User: A methionine on a helix, with alanines and acidic residues nearby, marks this site on an Immunity protein 35 domain-containing protein from Hyphomicrobiales.

The target sequence: MDVHNAAEAETIFRTKFLSTLKHDFVVLETQEHDFGWVFLYTTRRYVETKDPSTLVPGSGPVVVLRNGDVVPLTTSAPPDMAIAAFEADWRKAQGR

The starting nanobody: QVQLQESGGGLVQAGGSLRLSCAASGRTSEDRSEGWFRKAPGKEREFVAAINRIFLTVYYADSVKGRFAFSRDNAKNTVYLQMNSLKPEDTAVYYCVALRMDISRNGSKKKKPYWGQGTQVTVSS

Backbone model:
């Protein structure tokens, strides 16, 4: 499946990833990269209340690749570092 | 362009210490993040430590917290990773990374990563 833009990527993110989770999540940020799109997300409740108790642990960045694959990134690193590490691994796999 | 050079790796007995260095060339901006990752055979790349240079916040992976200390020498454009109480499971190639914010009037928001070549750390039991 070829993904051509952010709107298609978000549909895949919602149907393949968010749909498997219990909470009501909203997208905070979408980033386009050479490999695809990165989604940052949190609970609707947190956006409305700013109450830290409404955050869901383990809500790390999620990649939708241009082929439609969905890859949740590590939560053991700050988001910008997790994205950088993923890109490095992705570029290495492309150049083999 | 930023180039990164790691040094300070080597062989050390368990319980020992090493200090890794990462020297950056061509740096003129103070608005980037810097960090360390490591890769051991048969394992995926693992986050070790990072600093956000704007907020001066230092983050550590749980596995190294209290044993490793991140520091920076601004005059030399060099970051360090002091590794104490080393364990065999710390054995890996250690990579430094720098994220440079490209700030333009067109609103570019991407942090561009620059990676070093890696330095081997081997901890014998």
């Amino acid at each position: 499946m070829d993904v051509h833009n952010a709107a298609e990527a978000e549909t895949i993110f919602r149907t393949k990833f968010l749909s498997t989770l219990k909470h009501d999540f909203v997208v905070l940020e979408t980033q386009e990269h050479d490999f695809g799109w990165v989604f940052l997300y949190t609970t609707r409740r947190y956006v409305e209340t700013k109450d830290p108790s409404t955050l869901v642990p383990g809500s790390g960045p999620v990649v939708v690749l241009r082929n439609g694959d969905v890859v949740p990134l590590t939560t053991s690193a700050p988001p910008d570092m997790a994205i950088a590490a993923f890109e490095a691994d992705w570029r290495k796999a492309q150049g083999r | 362009q930023v180039q990164l050079q790691e040094s300070g790796g080597g062989l050390v007995q368990a319980g020992g210490s090493l200090r890794l260095s990462c020297a950056a060339s061509g740096r003129t901006s103070e608005d980037r993040s810097e960090g360390w990752f490591r890769k051991a055979p048969g394992k995926e790349r693992e986050f070790v430590a990072a600093i956000n240079r704007i907020f001066l916040t230092v983050y550590y992976a749980d596995s190294v917290k209290g044993r490793f200390a991140f520091s920076r020498d601004n005059a030399k454009n060099t970051v360090y990773l002091q590794m104490n109480s080393l364990k065999p499971e710390d054995t890996a190639v250690y990579y430094c990374v720098a994220l440079r914010m490209d700030i333009s009037r067109n609103g570019s928001k991407k942090k561009k990563p620059y990676w070093g070549q890696g330095t081997q750390v081997t901890v014998s039991s």

How do they meet?

Model: Every structure and outcome here is predicted, and none is measured. Numbering is sequential along each chain, not by antibody convention.

Binder Phe37, Ala50, Val97 and Leu99 surround target Met81. Binder Phe47 and Tyr59 meet the target loop at Pro78, while binder Trp115 covers the helix's alanines. Binder Lys111 and Arg45 form salt bridges with target Asp80 and Asp89, respectively. Each mutant is built from and compared with the incumbent, the best binder so far.

User: Is Ala50Leu, in CDR2 against target Met81, likely to hurt the interaction?

Model: Yes, it is predicted to hurt badly. No reliable pose emerges, perhaps because a branched leucine crowds the methionine.

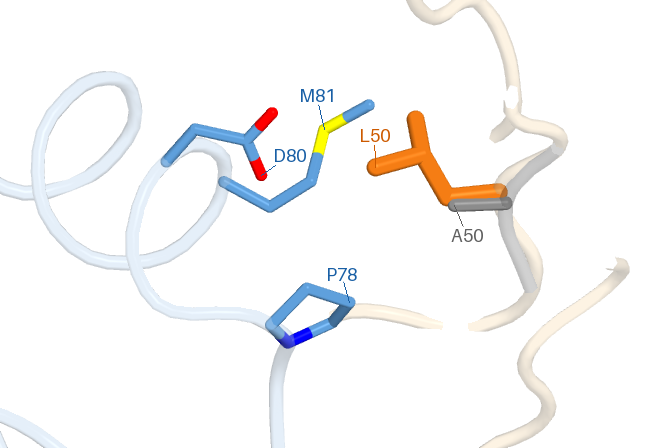
Ala50Leu is overlaid on the incumbent's pose, with the old side chain gray, the new one orange, and target Pro78, Asp80 and Met81 blue. Dashes in these pictures mark polar contacts in a single prediction; a bond that most other predictions lack is treated as absent in the text.

User: Glu34 in CDR1 only grazes target Met81. Rank Glu34Arg against the incumbent.

Model: The incumbent is predicted to bind far more strongly. The mutant cannot be placed confidently, and that faint original contact does not explain why.

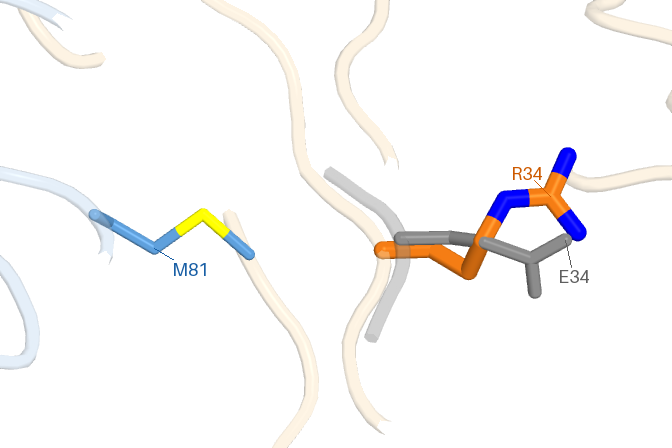
Glu34Arg is shown with target Met81.

User: In CDR3, Lys109 has no lasting contact and Pro113 rests on target Ala84. Can I order Lys109Pro with Pro113Leu without losing predicted binding?

Model: No, computed binding drops sharply, and the pose is uncertain. Moving a proline could reshape the loop, but neither edit can be blamed alone.

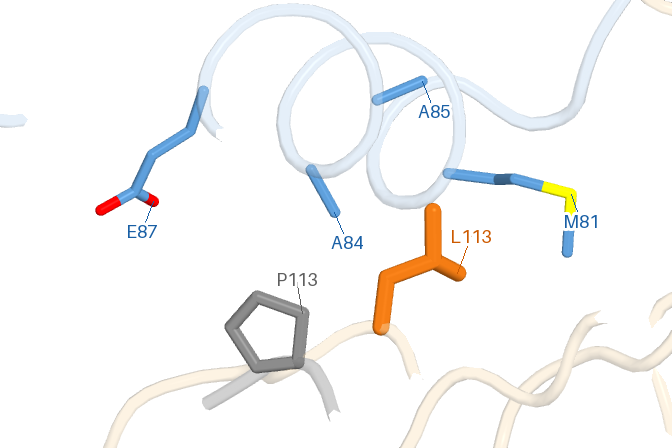
Pro113Leu appears with target Met81, Ala84, Ala85 and Glu87.

User: Leu99 in CDR3 lies against target Asp80 and Met81. With Leu99Thr as the only difference, would predicted binding stay the same?

Model: No, it would fall steeply in the prediction, leaving no convincing pose. Threonine may be too polar for this spot.

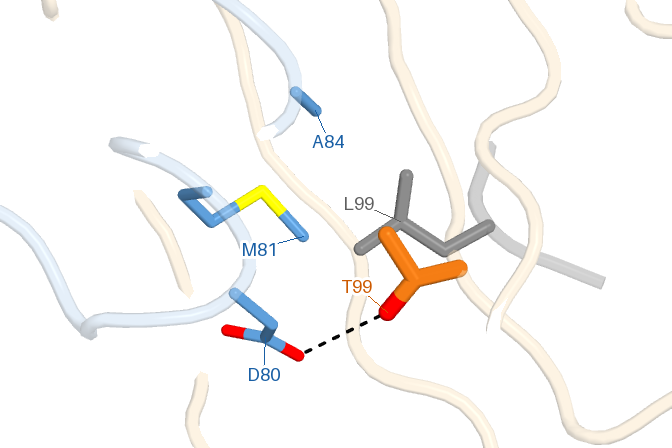
Leu99Thr is shown with target Asp80, Met81 and Ala84.

User: Ser33 in CDR1 brushes target Asp80 and Met81. True or false: Ser33Gly weakens predicted binding.

Model: True, it is modelled as weaker. Glycine keeps only a faint touch on Met81, so the serine hydroxyl may be useful near Asp80, or glycine may loosen the loop.

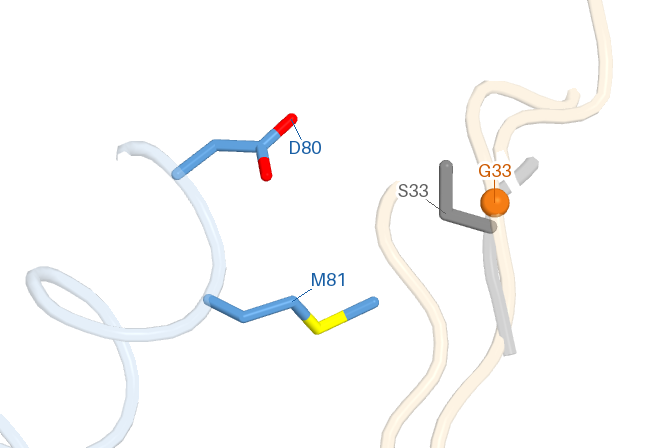
Ser33Gly appears with target Asp80 and Met81.

User: Lys111 in CDR3 lies along target Asp80 and pairs with its charge. Briefly: Lys111Arg and binding?

Model: The edit impairs predicted binding. Arginine scarcely contacts Asp80, and the salt bridge is gone. Its broader tip apparently fits less well despite having the same charge.

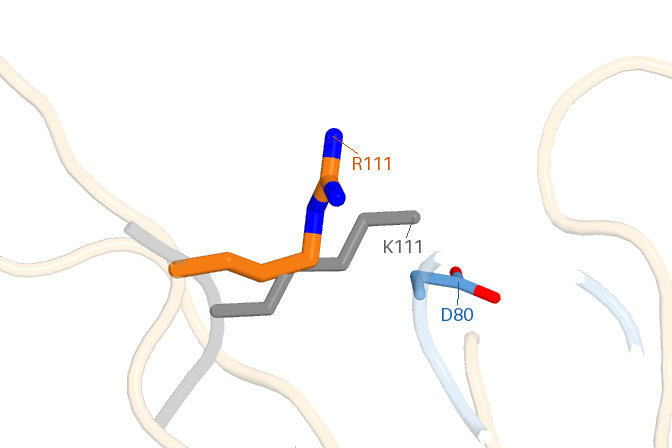
Lys111Arg is shown with target Asp80.

User: Back at binder Leu99, against target Asp80 and Met81, is Leu99Phe likely to hurt?

Model: Yes, the expected loss is large, with no dependable pose. Phenylalanine keeps the position hydrophobic, but its ring is probably too bulky.

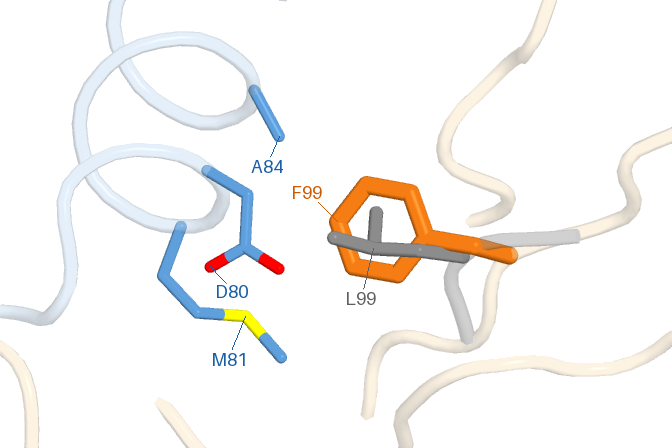
Leu99Phe is overlaid on the incumbent's pose by target Asp80, Met81 and Ala84.

User: How does Pro113Glu, replacing the proline on target Ala84, rank against the incumbent?

Model: The incumbent is modelled as much stronger. The mutant has no clear placement, plausibly because it brings a negative charge to an acidic surface.

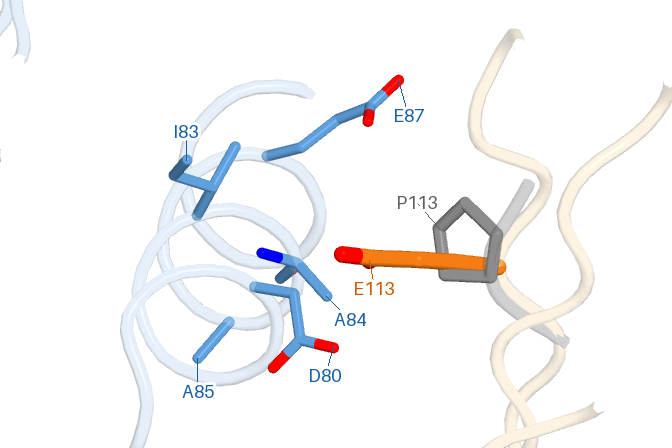
Pro113Glu is overlaid on the incumbent's pose near target Asp80, Ala84 and Glu87.

User: Tyr59 in CDR2 leans on target Pro78. Can I order Tyr59Ser without worrying?

Model: Yes, binding is expected to improve, and this mutant becomes the incumbent. Serine still meets Pro78, so the aromatic ring seems dispensable, though the contacts do not explain the gain.

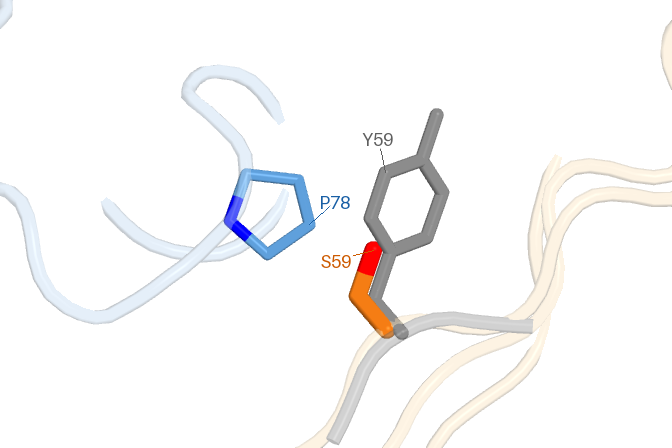
Tyr59Ser is shown with target Pro78.

User: Gly35 in CDR1 skims target Met81, and binder Leu99 contacts target Asp80 and Met81. Would Gly35Leu plus Leu99Phe leave predicted binding unchanged?

Model: No, it is computed to decrease greatly, with no trustworthy pose. Both edits may crowd the methionine, but Leu99Phe fares badly alone, so the share of Gly35Leu is unknown.

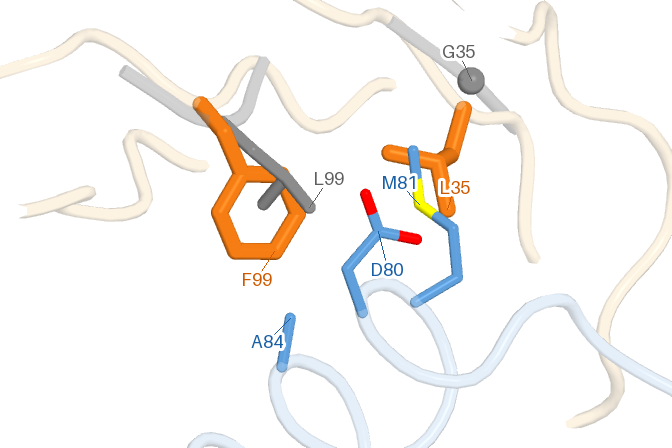
Gly35Leu and Leu99Phe are overlaid on the incumbent's pose by target Asp80, Met81 and Ala84.

User: Binder Ala50 touches target Met81, and Lys110 in CDR3 hydrogen-bonds to the backbone of target Glu32. True or false: Ala50Ser with Lys110Arg weakens predicted binding.

Model: False, it is modelled as stronger, and both edits join the incumbent. Ser50 stays against Met81. Arg110 hydrogen-bonds to target His33 and forms a salt bridge with target Glu87, though it nears the like charge of target Arg91. Binder Pro113 also gains contact with Glu87. The new polar contacts may help, but neither edit is isolated.

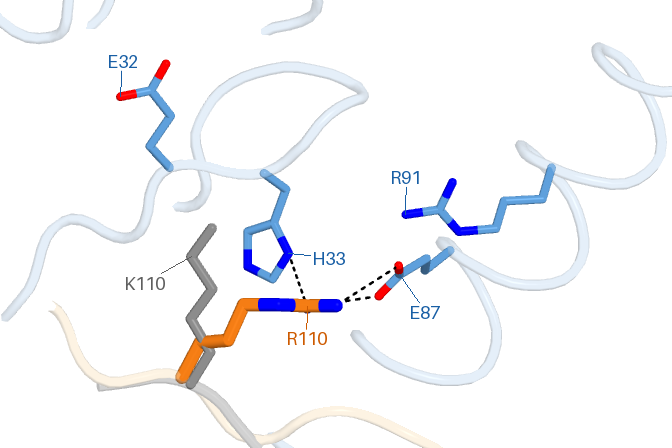
Lys110Arg appears with target Glu32, His33, Glu87 and Arg91.

User: Briefly: Leu99Val, shortening the side chain on target Asp80 and Met81?

Model: It improves predicted binding and is carried forward. Val99 keeps Asp80 but leaves Met81, and binder Ser33 settles against Asp80. Binder Arg110 switches its salt bridge from target Glu87 to target Asp34, while binder Arg45 trades packing against target Ala85 for a hydrogen bond to its backbone. A smaller hydrophobic residue may let its neighbours seat better.

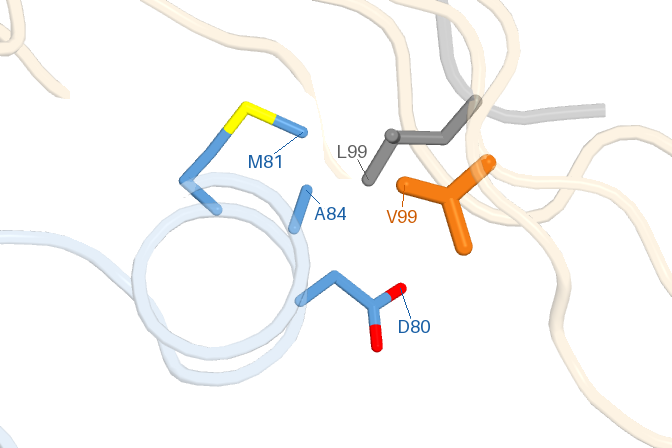
Leu99Val is shown with target Asp80, Met81 and Ala84.

User: Binder Ser33 now touches and hydrogen-bonds to target Asp80. Is Ser33Phe likely to hurt?

Model: Yes, the predicted damage is severe. Phenylalanine finds no stable contact and the pose shifts, suggesting the ring does not fit. Binder Arg53 gains salt bridges to target Glu29 and Asp80, but the binder loses Arg45's hydrogen bond, Arg110's salt bridge and Lys111's packing.

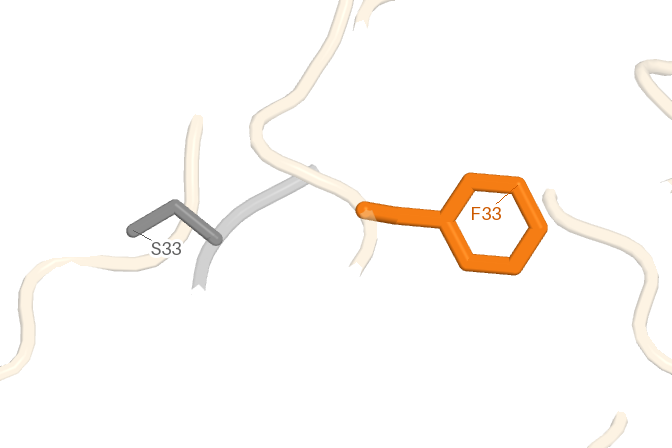
Ser33Phe is shown with the incumbent laid onto the new pose and no target residue near enough to draw.

User: Binder Pro113 now rests on target Ala84 and Glu87. Rank Pro113Glu against this incumbent.

Model: The incumbent is far stronger in the prediction. Glutamate keeps both contacts but puts its charge close to Glu87, and binder Lys111 loses its packing against target Asp80. Repulsion is the likely cause.

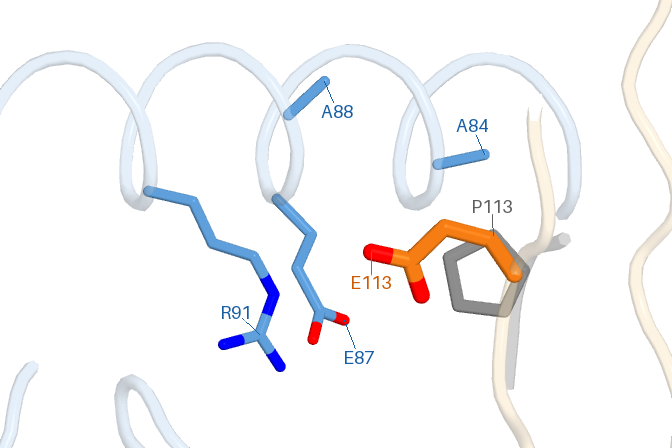
Pro113Glu appears with target Ala84, Glu87, Ala88 and Arg91.

User: Can I safely order Lys111Tyr with Pro113Val, replacing the lysine paired with target Asp80 and the proline on target Ala84 and Glu87?

Model: No, binding is expected to drop. Tyr111 hydrogen-bonds to target Glu29, lies against target Gln31 and His33, and pairs backbones with target Glu32. Val113 keeps the proline's contacts, and binder Arg32 gains salt bridges to target Glu29 and Asp80. These additions may not repay the lost lysine bridge, though removing the proline could also matter.

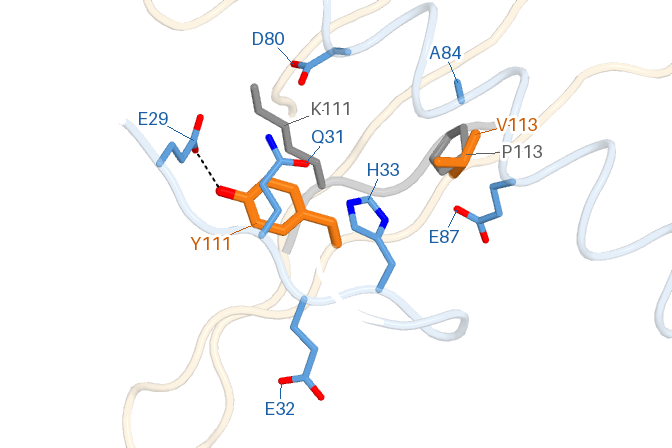
Lys111Tyr and Pro113Val appear with target Glu29, Gln31, Glu32, His33, Asp80, Ala84 and Glu87.

User: Binder Gly35 grazes target Met81, and binder Lys111 bridges to target Asp80. With only Gly35Ala and Lys111Glu, would predicted binding hold?

Model: No, the computed decrease is large, and no credible pose remains. Reversing the charge beside Asp80 is a plausible cause, but the alanine may contribute.

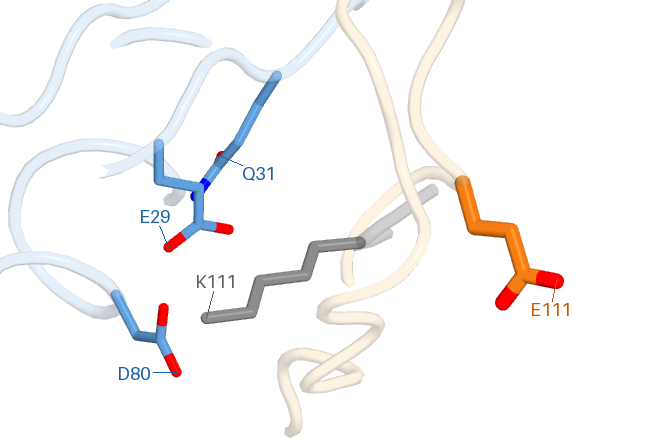
Lys111Glu is overlaid on the incumbent's pose by target Glu29, Gln31 and Asp80.

User: Binder Ser50 sits against target Met81. True or false: Ser50Arg weakens predicted binding.

Model: True, it is modelled as weaker. Arginine reaches target Pro78, Asp80 and Met81, forming a salt bridge with Asp80. Binder Val99 moves from Asp80 to Met81, and binder Lys109 meets target Glu32 and His33. However, binder Ser33 and Ser59 lose their packing. The flexible arginine seems to find room at its neighbours' expense.

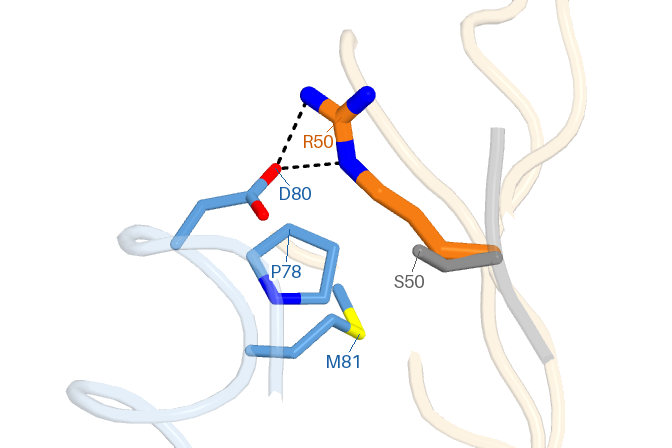
Ser50Arg is shown with target Pro78, Asp80 and Met81.

User: Binder Val99 rests on target Asp80. Briefly: Val99Thr and binding?

Model: It greatly impairs predicted binding. Threonine only brushes target Asp80 and Met81, and the binder loses Arg45's hydrogen bond and Arg110's salt bridge. Valine and threonine are similar in shape, which points to polarity as the problem.

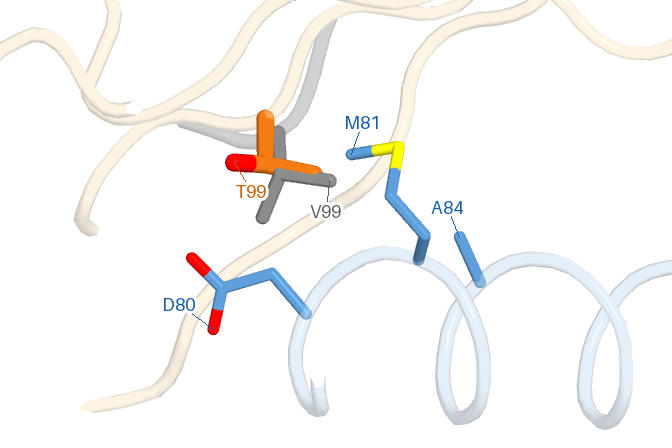
Val99Thr appears with target Asp80, Met81 and Ala84.

User: Which design comes out best overall?

Model: The one carrying Ala50Ser, Tyr59Ser, Leu99Val and Lys110Arg. It is predicted to bind far better than the start, with a confidently modelled interface.

Its sequence: QVQLQESGGGLVQAGGSLRLSCAASGRTSEDRSEGWFRKAPGKEREFVASINRIFLTVSYADSVKGRFAFSRDNAKNTVYLQMNSLKPEDTAVYYCVAVRMDISRNGSKRKKPYWGQGTQVTVSS

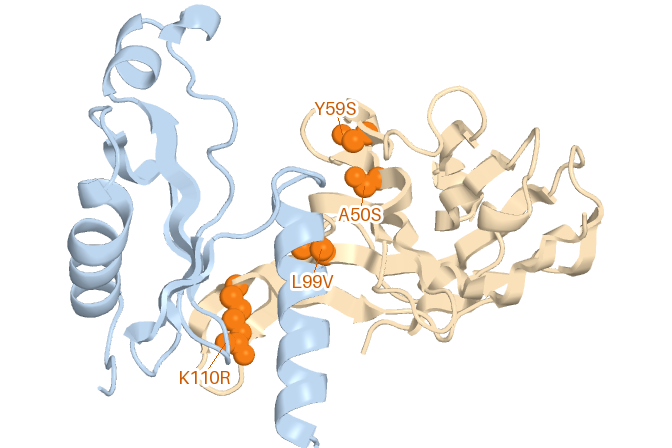
The final complex shows the target in pale blue and the binder in pale orange, with the side chains changed from the start as orange spheres.

User: What does this target want from a binder?

Model: The predictions favor a snug, mostly hydrophobic cradle for target Met81, made of binder Phe37, Phe47 and Val97 plus a small residue at position 50. Binder Trp115 covers target Ala84 and Ala88, and serine suffices at binder position 59 against target Pro78. Binder position 99 does best with compact, nonpolar valine.

Around that core, they favor positive charges that reach the target's acids: binder Lys111 to Asp80, Arg45 to Asp89 and Arg110 to Asp34. They also favor keeping binder Ser33 for its hydrogen bond to target Asp80, and binder Pro113 against the helix.

On the binder, they disfavor bulk at 33, 50 and 99, glycine at 33, threonine at 99, arginine at 34 or 111, and glutamate at 113. Extra salt bridges do not appear to compensate when existing contacts are disturbed.